# Reading the interface between a minibinder and a HicB-like antitoxin

The binder covers a mixed surface on its target, a HicB-like antitoxin domain-containing protein. Strands offer backbone hydrogen bonds and small side chains, while nearby helices present nonpolar patches bordered by charges. All structures and binding outcomes here are computed, not measured.

Target sequence: MLSIYPAIFYKEDDGRYSVLFPDFDVATCGNDLNDAMNMAVECLALQLVGLKRDGDPFPVSSPVDTVDPVAYAEELGAGKPSDYFVNLISVDADEYAKLHFNKSVRKNLTIPVWLNEKALAQGINFSQVLQEALLERLGG

Starting binder, a helical miniprotein of 71 residues: SRRIRAIRRLKFVFSGSNSPQYRAIRQILQELLDRQEAAGGNDDAALEDAIRRLSEVAPPAMVAGIRRALQ

Computed backbone of the complex, before any changes:
Amino acid sequence: MLSIYPAIFYKEDDGRYSVLFPDFDVATCGNDLNDAMNMAVECLALQLVGLKRDGDPFPVSSPVDTVDPVAYAEELGAGKPSDYFVNLISVDADEYAKLHFNKSVRKNLTIPVWLNEKALAQGINFSQVLQEALLERLGG
Amino acid sequence: SRRIRAIRRLKFVFSGSNSPQYRAIRQILQELLDRQEAAGGNDDAALEDAIRRLSEVAPPAMVAGIRRALQ
């Protein structure tokens, strides 16, 4: 099921975009409009997947016509914006997770023999430990 | 910690790109994360330093949004 949230795109003087979601405490950016749209979709998907994993509720989506980019930028202390728009970003978080997180790849790794022997003796699942460690370092 | 989880989520958003800008953002966020984990999410000096460094590489409105999100 699609989740839909407004995102504010602020075009910066150098052509980059800042992307802010008023219903989340999160921001991202893009080097041009296409990059900013891709980053906005990924940002929303990752926020929703993270909230689900943590057992946190999804925020109520603000109606797009209630979003005021000038007031929002001033509230943040970012000054008065000159070039901006609001767009609705939609994502199916479960489908996004399927496409991006449920596929596996093989990795060949080398670890010290003493560590391998201790891990095997304890019945440690190497793939699970590696995934957990990577997710923690990546913020997931 | 709420701050630590927020930093992890932000860093993950930038994990898919090797652009010099996104790599710099990830590095700053990773260093911030390391210091927050060492301090239990209460290292305000580290946060202030990260915001200053992000201002050199990231778009201004994004940096302002991150400041509010992590305070």

Each design mutates the incumbent, the best binder so far, and is compared with it.

## The strands and their borders

The first design combines Tyr22→Lys in helix 2 with Ala61→Lys in helix 4. Tyr22 rests on target Cys29 and Met39 and hydrogen-bonds to Asp35 and the Cys29 backbone. Ala61 touches target Tyr10 and makes a backbone hydrogen bond to Glu12.

By the model, this design is far less likely to bind, and it is dropped. No reliable bound arrangement emerges. Burying charge at either site could be costly, but the two effects cannot be separated.

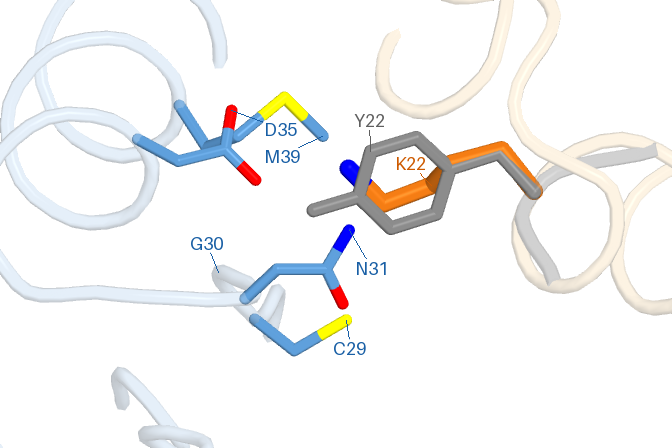
Tyr22→Lys laid onto the earlier pose, with the old side chain gray, the new one orange and target residues, including Cys29, Asp35 and Met39, blue. In every panel, a dashed line is a polar contact in that particular model; a bond that most other predictions lack is treated as absent in the text.

Next, Arg8→Asn accompanies Pro59→Trp. Arg8, in helix 1, touches target Gly139, while Pro59, in the loop before helix 4, nestles among target Glu12, Arg16 and Cys29.

Binding becomes much less likely in the prediction, so the start remains the incumbent. Again the model cannot place the binder with confidence. Tryptophan may be too bulky for the proline's niche, though Asn8 could contribute.

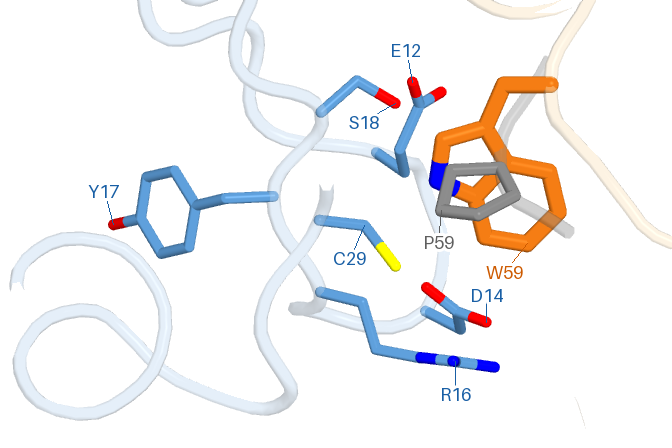
Pro59→Trp beside target Glu12, Arg16 and Cys29.

Gln30→Asp is paired with Ala61→Leu. Gln30, in helix 2, only grazes target Arg137, and Ala61 offers target Tyr10 just a methyl group.

The model finds this design more likely to bind, and it becomes the incumbent. Leu61 keeps alanine's contacts and also reaches target Ala73 and Ala78, the latter no longer touched by binder Ala64. Asp30 has no lasting partner. Fuller nonpolar packing is a plausible explanation, although neither mutation is tested alone.

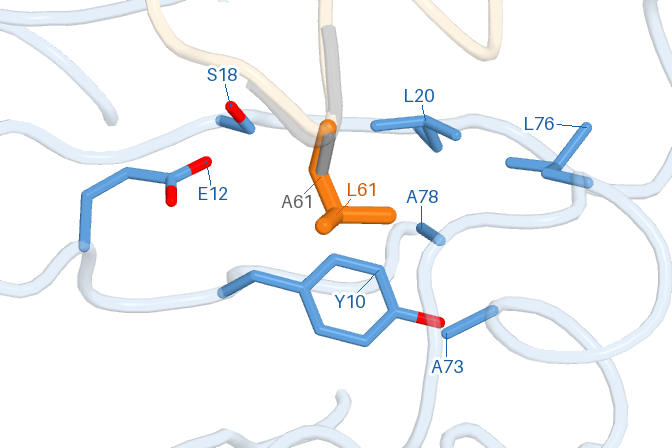
Ala61→Leu among target Tyr10, Glu12, Ala73 and Ala78.

## The helical face and the neighboring strands

Arg9→Leu and Gln21→Glu alter two polar residues. In helix 1, Arg9 lies along target Gln47, Gly50 and Leu51 and forms salt bridges with Asp54 and Asp56. In helix 2, Gln21 hydrogen-bonds to target Arg16 and Asn31.

The modelled likelihood of binding hardly moves, and the incumbent stays. Leu9 meets target Leu46 and Gln47, while Glu21 merely brushes Asn31. Added packing by binder Phe12, Val13 and Phe14 may offset the lost polar bonds.

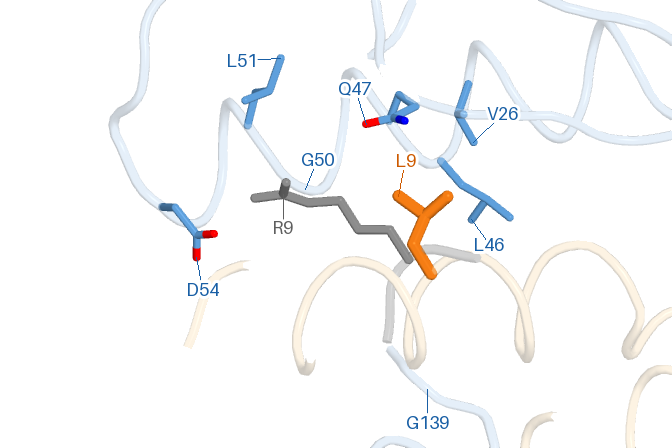
Arg9→Leu near target Leu46, Gln47 and Asp54.

Phe12→Asp comes with Met62→Arg. Phe12, in helix 1, contacts target Leu46 and Leu138. Met62, in helix 4, lies across target Ala27, Thr28 and Cys29, and its backbone hydrogen-bonds to Ser18.

This pair is far less likely to bind, by the model, and is discarded. Asp12 retains only target Leu46. Arg62 still reaches target Ser18 and Cys29 but brings its positive charge close to Arg16. Both mutations put charge on nonpolar surface, so either could be responsible.

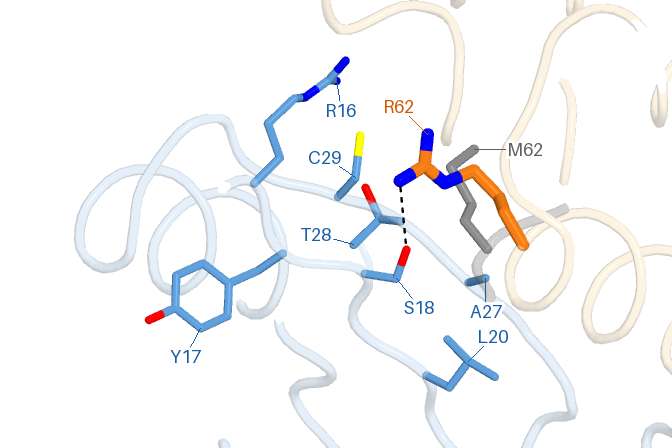
Met62→Arg beside target Arg16, Ser18 and Cys29.

Another design joins Gln21→Arg to Leu61→Pro. Gln21 bonds to target Arg16 and Asn31, and Leu61 spans target Tyr10, Ala73 and Ala78.

The model rates binding about equally likely, so neither mutation is kept. Arg21 touches target Cys29 and bonds to Asn31, but approaches the like-charged Arg16. Pro61 sits on target Tyr10 and Ser18 and, lacking an amide hydrogen, loses the backbone bond to Glu12. Broader packing by binder Phe12 may help balance the losses.

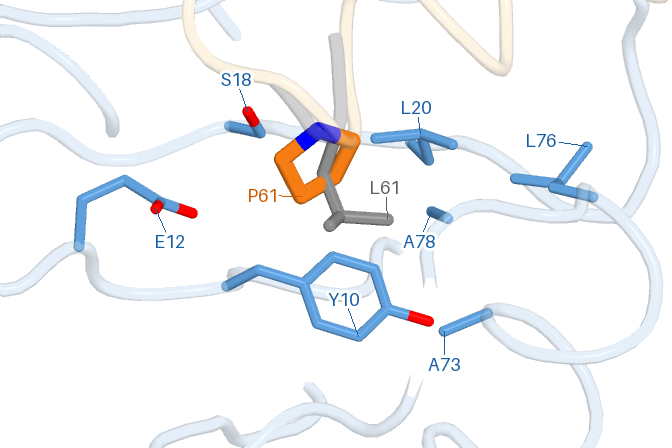
Leu61→Pro with target Tyr10, Glu12 and Ser18.

Tyr22→Phe, made alone, removes a hydroxyl. The tyrosine hydrogen-bonds to target Asp35 and the Cys29 backbone, with its ring against Cys29 and Met39.

Binding is predicted to be more likely, and Phe22 is carried forward. Of those partners it keeps only Met39, while binder Phe12 gains target Val49 and Gly50, and binder Val13 gains Gln47. Perhaps the hydroxyl's bonds do not repay the cost of taking it out of water, or its removal lets helix 1 settle better.

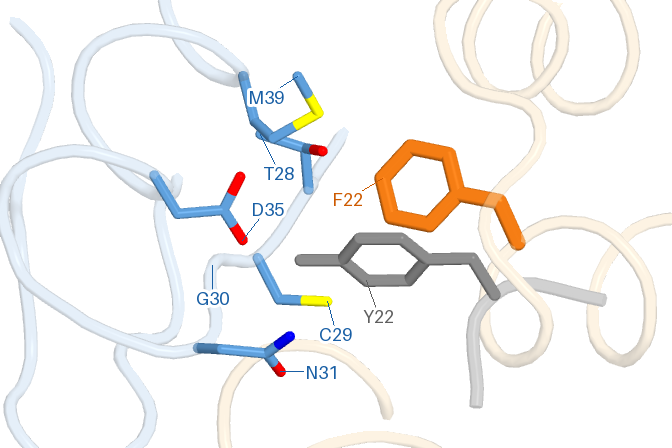
Tyr22→Phe near target Cys29, Asp35 and Met39.

## The rim and helix 4

Leu33→Tyr and Arg68→Met change the edges of the site. Leu33, in helix 2, skims target Arg137, and Arg68, in helix 4, leans on target Leu76.

The design is about as likely to bind as the incumbent, by the model, and is set aside. Tyr33 finds no stable contact, and Met68 still meets Leu76. Methionine probably substitutes for the nonpolar stem of arginine.

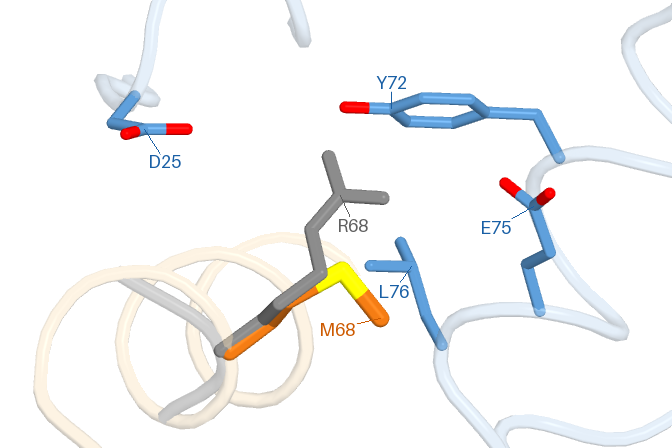
Arg68→Met beside target Tyr72, Glu75 and Leu76.

Gly41→Glu is tried with Leu61→Pro. Gly41 lies in a loop without a persistent target contact, whereas Leu61 touches target Tyr10, Ala73 and Ala78.

The computed chance of binding falls sharply, and the incumbent holds. Pro61 contacts target Tyr10, Glu12 and Ser18, Glu41 remains unengaged, and binder Gln21 loses its bond to target Arg16. Because an earlier design tolerates Pro61, the loop may need glycine's flexibility. The designs also differ at positions 21 and 22, however, so the cause is uncertain.

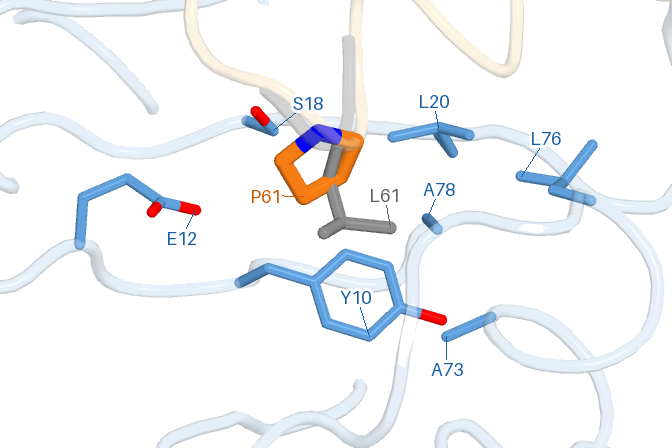
Leu61→Pro among target Tyr10, Glu12, Ser18 and Ala78.

## Helix 1 and the following loop

Val13→Trp is combined with Phe22→Met. Val13, in helix 1, fits against target Cys43 and Gln47, and Phe22 against target Met39.

The model judges binding far less likely, and both mutations are dropped. Trp13 touches target Val26, Leu46 and Gln47, and Met22 touches Cys29 and Met39. Binder Arg5, Leu10 and Phe12 lose target Asp56, Val26 and Val49, respectively. The large indole may displace helix 1, though losing the ring at 22 could also matter.

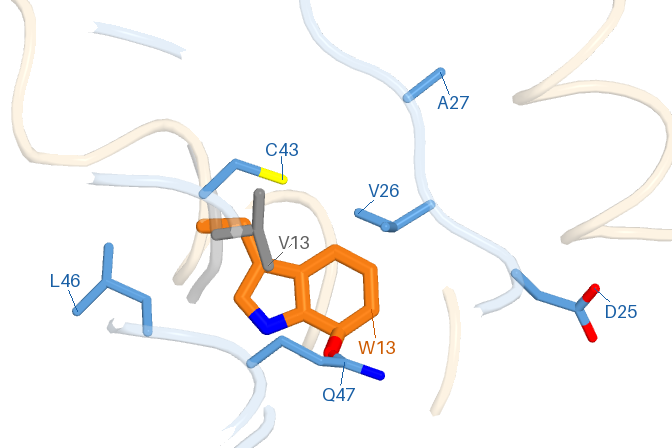
Val13→Trp near target Val26, Cys43, Leu46 and Gln47.

Val13→Ile appears with Ser15→Gly. Val13 contacts target Cys43 and Gln47, while Ser15, in the loop, scarcely reaches target Leu46.

Predicted binding is essentially unchanged, leaving the incumbent in place. Ile13 rests on target Val26 and Cys43, and Gly15 has no regular partner. The site seems to accommodate a slightly larger branched side chain.

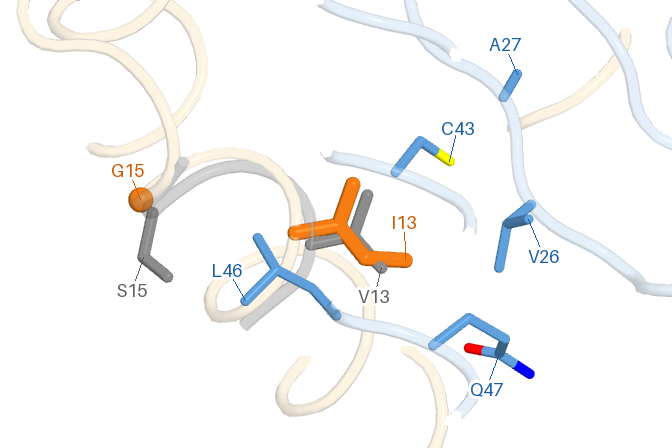
Val13→Ile and Ser15→Gly with target Val26, Cys43 and Leu46.

Phe14→Leu and Ser17→Asn alter the end of helix 1 and the loop beyond it. Phe14 touches target Thr28, and Ser17 touches target Met39.

This design is more likely to bind, by the model, and takes over as incumbent. Both new residues keep the same partners. Binder Val13 adds target Val26 and Leu46, and binder Phe22 adds Cys29, although binder Arg9 loses its salt bridge to Asp56. The pair may let neighbors seat more closely, but neither mutation can be credited alone.

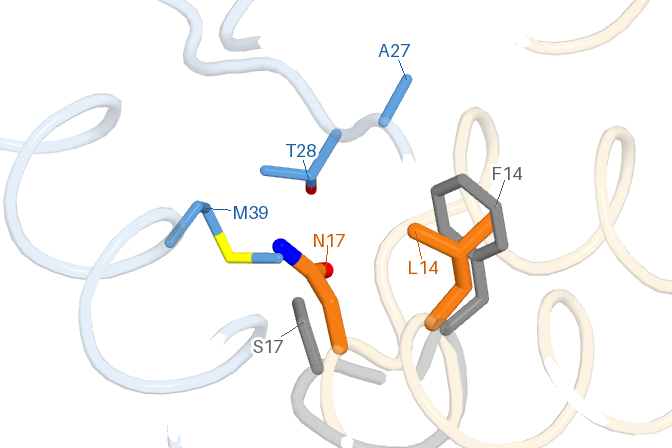
Phe14→Leu and Ser17→Asn beside target Ala27, Thr28 and Met39.

## The patches around target Leu46 and Glu12

Phe12→Tyr is coupled with Leu61→Ile. Phe12 now covers target Leu46, Val49, Gly50 and Gly140, while Leu61 still spans target Tyr10, Ala73 and Ala78.

The model sees little difference in the likelihood of binding, and the incumbent remains. Tyr12 keeps only Leu46. Ile61 lies against target Tyr10, Glu12 and Ser18 and preserves the backbone bond to Glu12. The contacts do not explain why reduced packing at 12 costs so little.

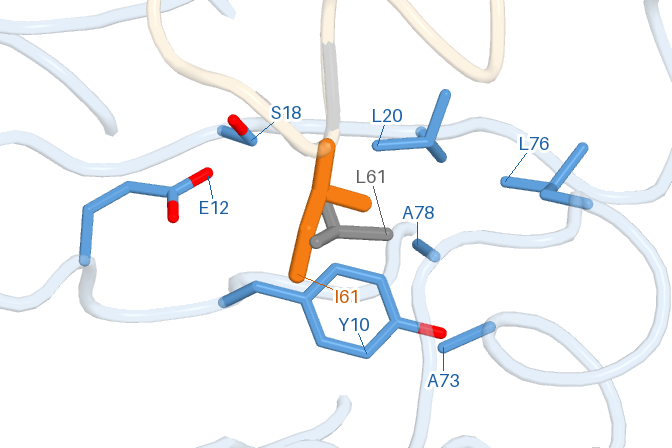
Leu61→Ile near target Tyr10, Glu12 and Ser18.

Phe12→Leu, on its own, replaces the ring that meets target Leu46, Val49, Gly50 and Gly140.

Binding is about as likely as before in the prediction, so Phe12 stays. Leu12 touches only Leu46, while binder Arg9 gains target Leu51 and a hydrogen bond to the Gly50 backbone. An aromatic ring appears optional if a sizable uncharged side chain covers Leu46.

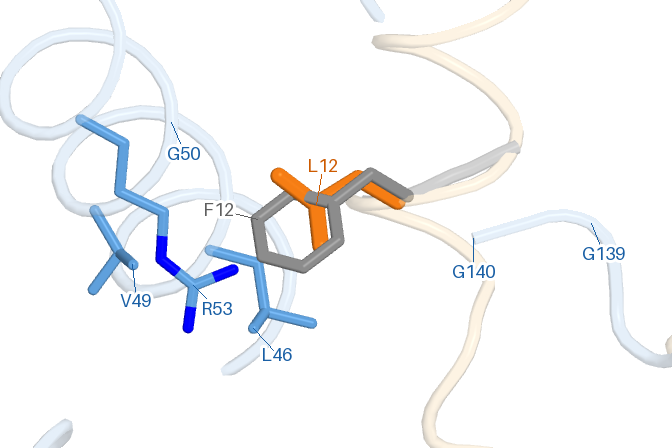
Phe12→Leu with target Leu46, Val49 and Gly50.

Arg8→Leu is made together with Pro59→His. Arg8 has only a glancing contact with target Gly139, and Pro59 sits among target Glu12, Arg16 and Cys29.

By the model, the result is much less likely to bind, and it is not kept. Leu8 makes no consistent contact, and His59 retains only Glu12, which binder Pro60 loses. Proline's compact, rigid ring probably suits this spot, though both designs that replace it also replace Arg8.

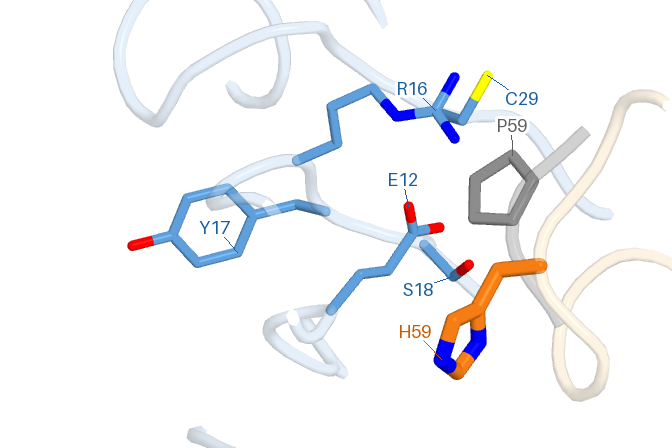
Pro59→His beside target Glu12, Arg16 and Cys29.

Leu61→Ile, now alone, moves the branch point of the side chain touching target Tyr10, Ala73 and Ala78.

The modelled chance of binding stays about level, and Leu61 is retained. Ile61 keeps Tyr10 and the backbone bond, trading the alanines for packing on target Glu12 and Ser18. The two isomers seem to fill this region comparably.

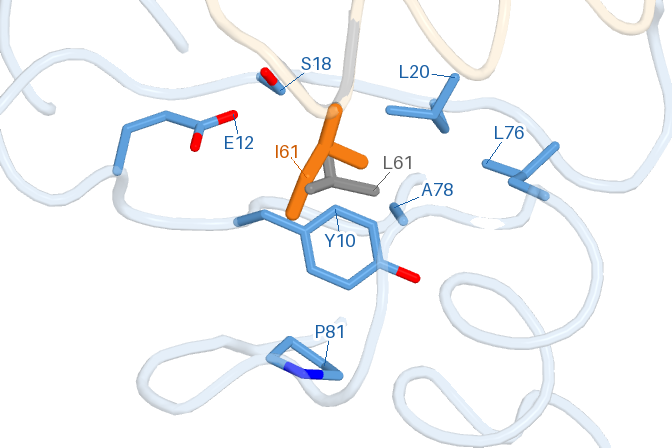
Leu61→Ile among target Tyr10, Glu12, Ser18 and Ala78.

## The whole interface

The best design carries Phe14→Leu, Ser17→Asn, Tyr22→Phe, Gln30→Asp and Ala61→Leu. The model finds it far more likely to bind than the start and is confident of its interface.

Final sequence: SRRIRAIRRLKFVLSGNNSPQFRAIRQILDELLDRQEAAGGNDDAALEDAIRRLSEVAPPLMVAGIRRALQ

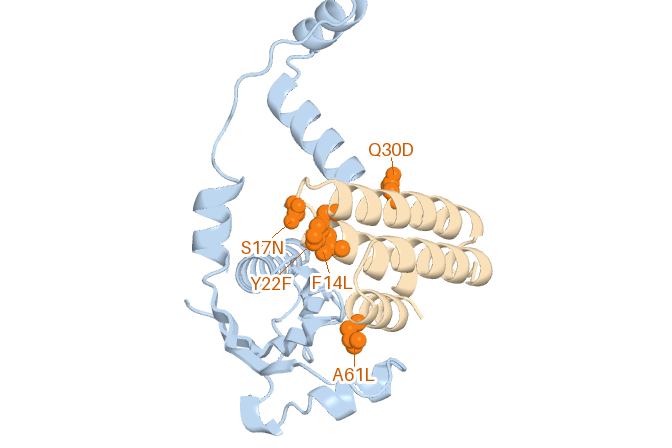
The final complex, with the target pale blue, the binder pale orange and side chains that differ from the start as orange spheres.

The predictions favor well-fitted nonpolar side chains. On the target's helical face, binder position 12 accepts Phe, Leu or Tyr against Leu46, and position 13 suits Val or Ile against Cys43. Position 22 prefers Phe to Tyr beside target Met39, and binder Leu14 and Asn17 are favored as a pair.

Over the strands, the favored binder has a compact Pro59, Leu or Ile at 61 against target Tyr10, and Met62 across target Ala27 to Cys29. Backbone hydrogen bonds from binder positions 57, 61 and 62 support this packing. The polar residues at binder positions 9, 21 and 68 appear more replaceable.

The predictions argue against charge at binder positions 12, 22, 61 and 62, against bulky rings at 13 and 59, and possibly against replacing Gly41. Each of these cautions rests on paired mutations, so the share of any one position remains an inference.